User: What chemical problem does this site on the EfeO-type cupredoxin-like domain-containing protein pose for an antibody?

Reply: Its loops offer greasy methionines and aromatic rings beside exposed backbone, so a binder must cover nonpolar surface while satisfying polar groups. All structures and binding outcomes here are computed, not measured.

User: The target is: MSEKNYNYYPSEIKVKANQPVEITLDDKVVGCLRAFTIRDLGVSKYARTPDEKIIFTPNKKGTFTFSCSMGMGYGKIIVE

The starting Fv is: VH: QVQLQQPGAELVKPGASVKVSCKASGYTFTDVLIYWVKQRPGQGLEWIGRIYTANDRINYNQKFKGKATLTVDKSSSTAYMQLSSLTSEDSAVYYCAINTHDGDLLMNYWGQGTSVTVSS VL: DIVMTQSQKFMSTSVGDRVSVTCKASQNGGFILAWYQQKPGQSPKALIYSTDIRFSGVPDRFTGSGSGTDFTLTISNVQSEDLAEYFCQQNGRYSSTFGAGTKLELK

Computed backbone of the complex, before any changes:
């Protein structure tokens, strides 16, 4: 993932339920956007460097919001 | 521990301007959300605007566009709010507050408030 | 703009009670919800962020809940020091607006 127009880029991602998902935030992502959160999937990780990985396995299907901890950026994760 | 220092009181005349400071001791404004809040006596909290220092983005409450101007001096860890064209409706307590991270934890700190009194 | 509505301006309670303060957003999603406490003559104090996460040092009798547009701050086993005004706040991409507040009073 990257940052564009003060938001996550891409701001919509699709993944498969019950499969491991790995997200990295590149060096263009600054500030609170590095504190990546998907509340409905129990994901919360502050990735300090581009090499840190956000790893989770979504256990339910649907469309969920991902955001930063301060509400500065948002996106959707679609779990199919 | 972060402490935000604001002047306690400002007495100003109608039509003038005032610049309220908010200085953080022992902390650098590199990745903080700084926001300002108005509270008239016996009233609730009214958001004025905010600066996010990691990308310098500023947002204003539409009600306060043209009234309030927010700036930050990162080298001195001081935020400023200037209120212009003061009227009696601007008499209130003004708080600065910040959100920031300590590791994975979100932290929140408030100044003590500045009482602005507009009197003729 | 996202409008945060606290429909009850006042709530009466007794020490030991369980009370719930409600907050309704004009928009589903696109913000992070927080709760604040303000005692007379004091600055606000943050209680909850991200709907249900307590700030450090906040007693566990304060719980946040909700989804969509409907959010609740619940205070179990109310103490006398909990008599204060409670505000919800949204933090979204463009604004950080507050509800009008709910004053918790002793019966």

Numbering is sequential along each chain, with antibody residues marked heavy or light.

The first round is heavy N99F + light G30N + light S50L. Heavy N99 touches target M70, light G30's backbone hydrogen-bonds to target Y74, and light S50 grazes target R39. Is this predicted to improve on the start?

Reply: Yes, and it becomes the incumbent. Heavy F99 keeps M70, light N30 rests against Y74, and light L50 reaches target T37 and S69. Burying more nonpolar surface probably helps, though no single mutation can take the credit.

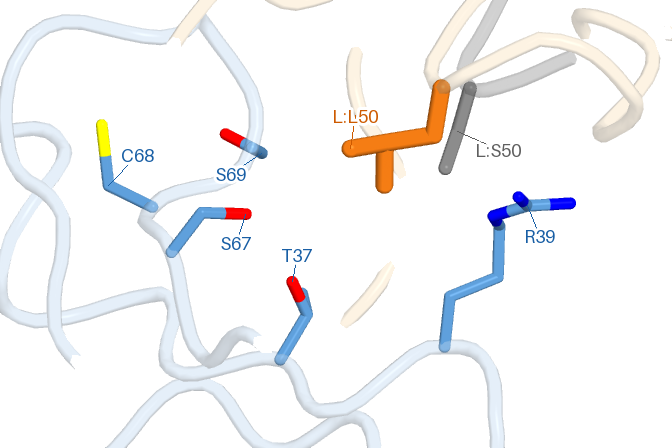
Light S50L near target T37, R39 and S69, with the old side chain gray, the new one orange and target residues blue. In every panel, a dashed line is a polar contact in that particular model; the text counts only contacts that most of the models share.

User: Next is heavy R57F + heavy H101D + light F31W. Heavy R57 touches target Y6, heavy H101 contacts target C32, A35 and Y46 and hydrogen-bonds to S69, and light F31's backbone bonds to Y74. Does predicted binding improve?

Reply: No, it worsens. Heavy F57 adds target M72, but heavy D101 keeps only the S69 bond and light W31 has no lasting contact. Losing histidine's packing and backbone bonds to Y74 may outweigh the gains.

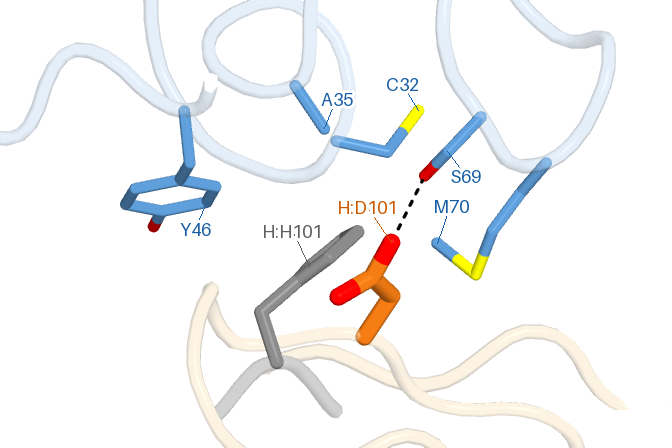
Heavy H101D with target C32, A35, Y46 and S69.

User: What would you expect from heavy H101G alone, which removes that CDR-H3 ring from target C32, A35, Y46 and S69?

Reply: Much weaker predicted binding, with no reliable placement of the antibody. The histidine probably anchors the loop by packing and hydrogen-bonding at once; glycine also makes the loop floppier.

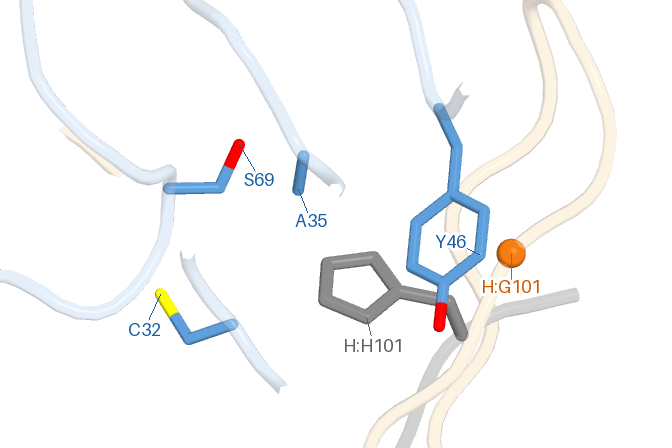
Heavy H101G with target C32, A35, Y46 and S69.

User: Consider heavy R57N + light Y49F + light R93H. Heavy R57 touches target Y6, and light Y49 grazes S69. Light R93 contacts target N7 and Y74 and bonds to the backbone of N5, Y6 and G71. Is this a predicted gain or a liability?

Reply: A large liability, again without a dependable pose. Histidine may be too short for light R93's network, but the three mutations cannot be separated.

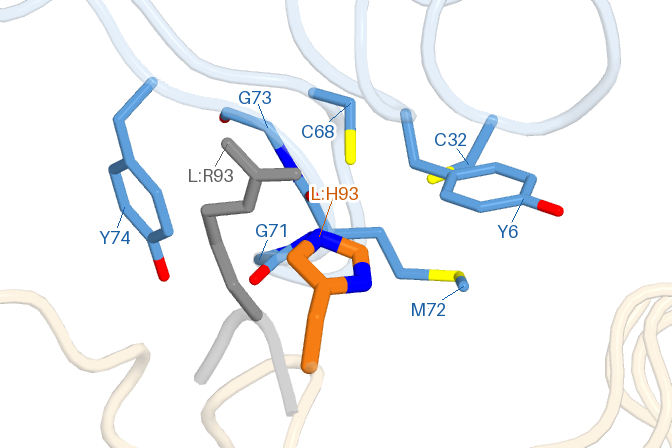
Light R93H, laid onto the earlier design's pose, near target Y6, G71 and Y74.

User: Is heavy R57L, at the CDR-H2 contact with target Y6, predicted to beat the incumbent?

Reply: No, they are roughly equal, so the incumbent stays. Leucine still touches Y6, suggesting that nonpolar contact suffices at this stage.

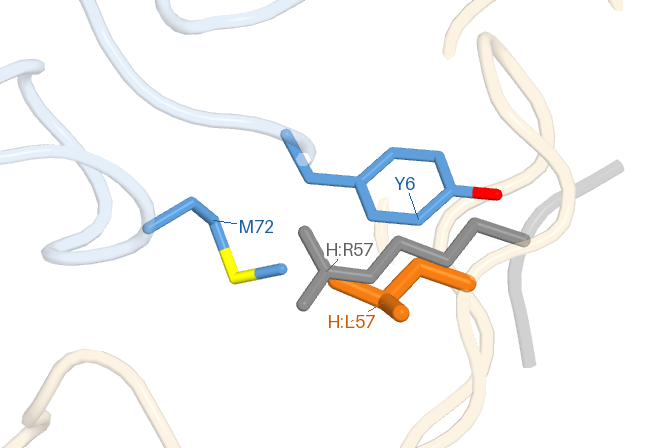
Heavy R57L with target Y6 and M72.

User: Now heavy Y52W + light N30D + light G92E. Heavy Y52 touches target G31 and bonds to C32's backbone, light N30 touches Y74, and light G92 brushes G71 and Y74. Does modelled binding improve?

Reply: No, it is about neutral. Heavy W52 moves to target M72, light D30 disengages, and light E92 only skims the surface. Two backbone bonds to Y74 vanish, perhaps offset by gains such as a salt bridge from heavy R57 to target E3.

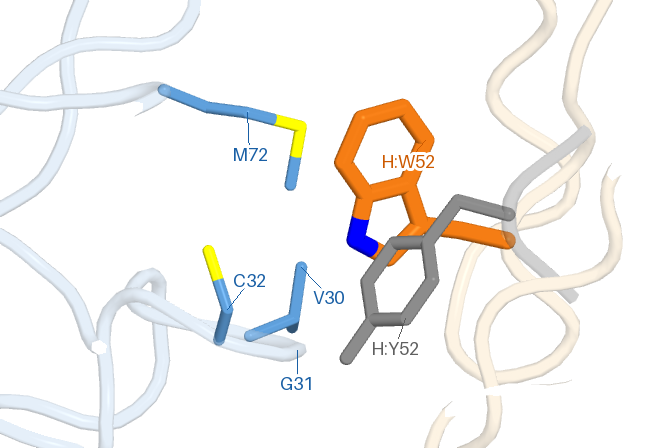
Heavy Y52W with target V30, G31, C32 and M72.

User: In heavy L33F + heavy Y52I + heavy F99Y, the old residues touch target M70 and M72, G31 and C32, and M70, respectively. What would you expect for binding strength?

Reply: Probably no change. Heavy I52 loses contact, heavy F33 spreads onto G31 and C32, and heavy Y99 keeps M70. The larger ring may cover what the tyrosine leaves behind.

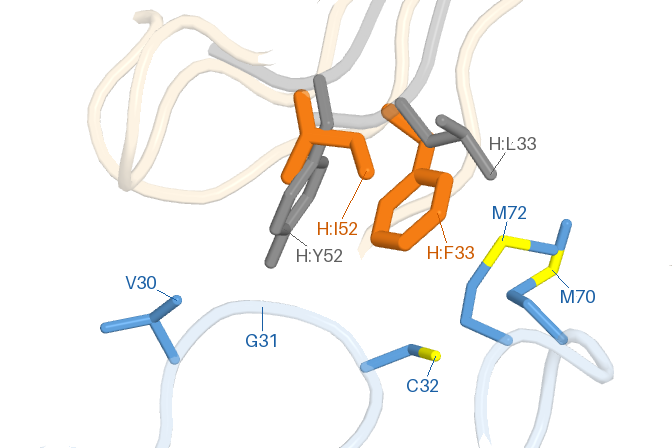
Heavy L33F + heavy Y52I with target G31, C32, M70 and M72.

User: Take heavy F99I + heavy G103V + heavy D104I, all in CDR-H3. Heavy F99 touches target M70, G103 grazes target Y46, and D104 bonds to Y46's backbone. Predicted help or liability?

Reply: A liability. Heavy I99 keeps M70 and heavy V103 meets target R48, but heavy I104 holds nothing, and heavy H101 loses A35 and S69. Three β-branched residues may reshape the loop, displacing the histidine.

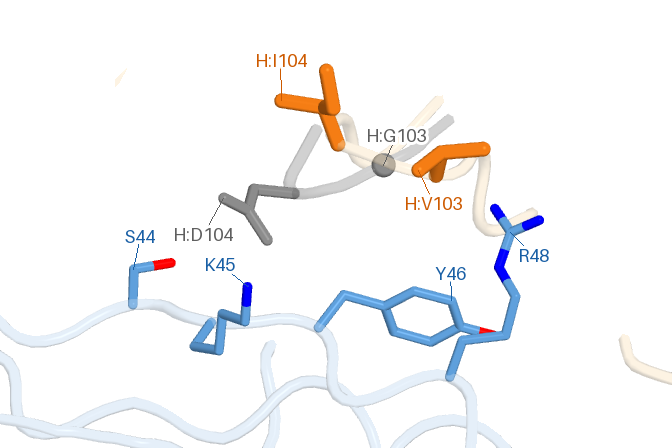
Heavy G103V + heavy D104I with target K45, Y46 and R48.

User: Light I32, in CDR-L1, touches target M70 and G71, and its backbone bonds to Y74. Is light I32T a predicted improvement?

Reply: Yes, and it is the new incumbent. Threonine keeps the bond and now packs against Y74. Heavy A54 gains target V30, heavy R57 bonds to Y6's backbone, and light Y49 settles on S69. A smaller, more polar side chain may let both chains seat better.

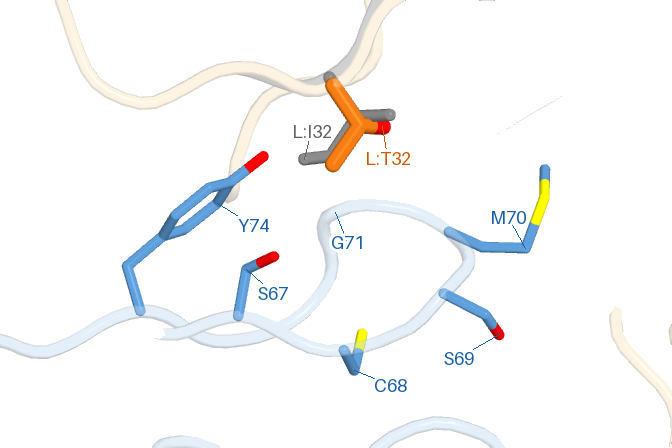
Light I32T with target M70, G71 and Y74.

User: Next comes heavy F99Y + light T51S + light R93P. Heavy F99 touches target M70, light T51 touches R39, and light R93 contacts N7 and Y74 while bonding to the backbone of N5 and G71. Does predicted binding improve?

Reply: No, it gets worse. The first two positions keep their partners, but light P93 retains only Y74. Proline lacks both arginine's reach and a backbone NH, making it the likeliest cause, though it is not isolated.

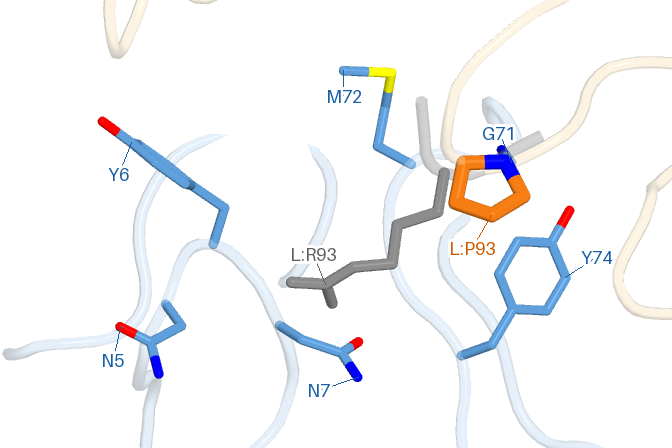
Light R93P with target N5, N7, G71 and Y74.

User: Heavy G103 only skims target Y46. What would you expect heavy G103E to do to binding?

Reply: Probably weaken it. Glutamate merely brushes Y46 and target R48, forming no salt bridge, while heavy R57 loses M72 and its bond to Y6. Local contacts do not explain this; the loop may need glycine's conformational freedom.

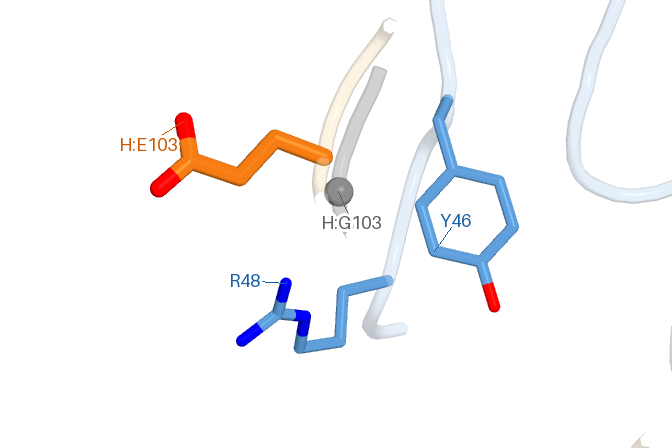
Heavy G103E with target Y46 and R48.

User: What about heavy R57E + heavy H101T? Heavy R57 now packs against target Y6 and M72 and bonds to both backbones; heavy H101 touches A35 and Y46 and bonds to S69. Predicted gain or liability?

Reply: A severe liability. Heavy E57 hardly reaches Y6, and heavy T101 touches only target M70. A carboxylate cannot donate to backbone carbonyls, and threonine probably cannot span the histidine's site, so both may contribute.

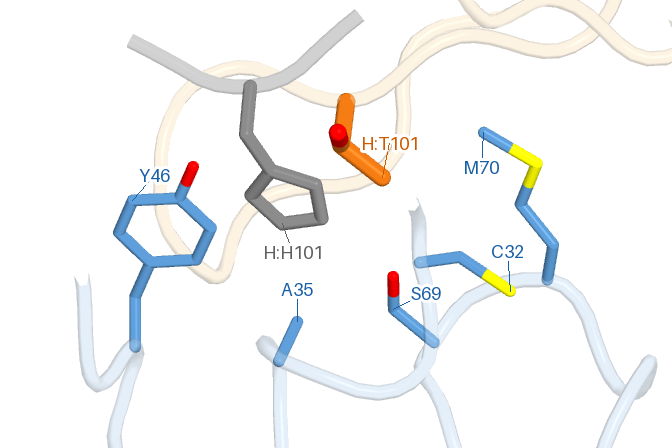
Heavy H101T with target A35, Y46, S69 and M70.

User: Heavy Y52 touches target V30 and G31 and bonds to the backbone of G31 and C32; light T51 touches target R39. Is heavy Y52L + light T51M predicted to beat the incumbent?

Reply: Yes, and it takes over. Heavy L52 keeps only G31, and light M51 stays on R39. The contacts leave the gain unexplained, though methionine may fit better along arginine's aliphatic stem.

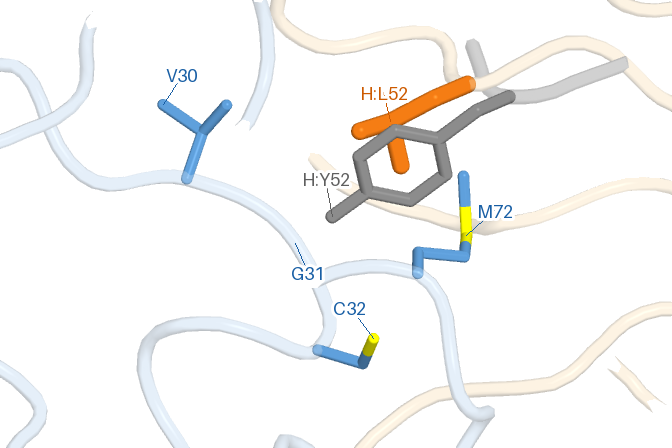
Heavy Y52L with target V30, G31, C32 and M72.

User: Heavy L105, in CDR-H3, makes no consistent target contact. Does heavy L105D improve predicted binding?

Reply: No, it is roughly neutral and is not kept. Aspartate also stays clear of the target, which probably explains the tolerance.

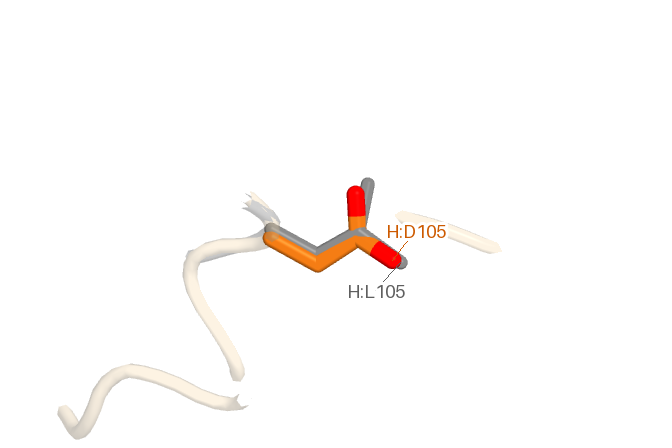
Heavy L105D, with no target residue near enough to draw.

User: Light N91, in CDR-L3, touches target M70, and its backbone bonds to Y74. What would you expect light N91D to do to binding?

Reply: Probably weaken it. Both contacts persist, though light T32 loses target G71. Partly burying a charge beside methionine is a plausible cost.

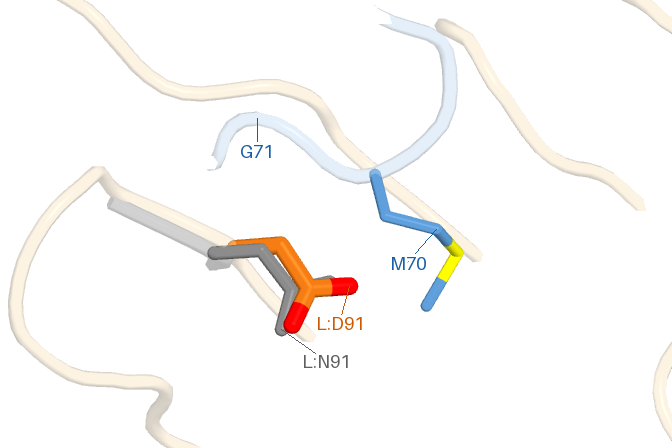
Light N91D with target M70 and G71.

User: Which design is best overall?

Reply: The one carrying heavy Y52L + heavy N99F + light G30N + light I32T + light S50L + light T51M. It is predicted to bind far better than the start, with moderate confidence in the modelled interface.

Its sequence is: VH: QVQLQQPGAELVKPGASVKVSCKASGYTFTDVLIYWVKQRPGQGLEWIGRILTANDRINYNQKFKGKATLTVDKSSSTAYMQLSSLTSEDSAVYYCAIFTHDGDLLMNYWGQGTSVTVSS VL: DIVMTQSQKFMSTSVGDRVSVTCKASQNGNFTLAWYQQKPGQSPKALIYLMDIRFSGVPDRFTGSGSGTDFTLTISNVQSEDLAEYFCQQNGRYSSTFGAGTKLELK

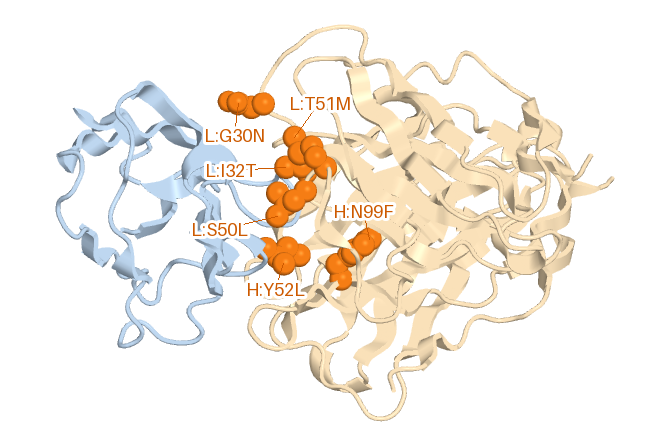
The final complex, with the target pale blue, the binder pale orange and side chains that differ from the start as orange spheres.

User: What does this target want from a binder?

Reply: The predictions favor nonpolar cover for target M70 and M72, from heavy L33, F99 and L106, ringed by hydrogen bonds. Histidine suits heavy 101, against target A35, Y46 and S69, and arginine suits light 93, by target N5, N7 and G71. Target Y74 takes backbone bonds from light 31, 32 and 91, with threonine preferred to isoleucine at 32.

Leucines at heavy 52 and light 50 and methionine at light 51 are favored, though only within combinations. Light D52 pairs with target R39, and heavy 57 wants arginine, or perhaps leucine, against target Y6.

The predictions argue against shrinking heavy H101, replacing heavy G103, putting a negative charge at light 91, and combinations that remove light R93.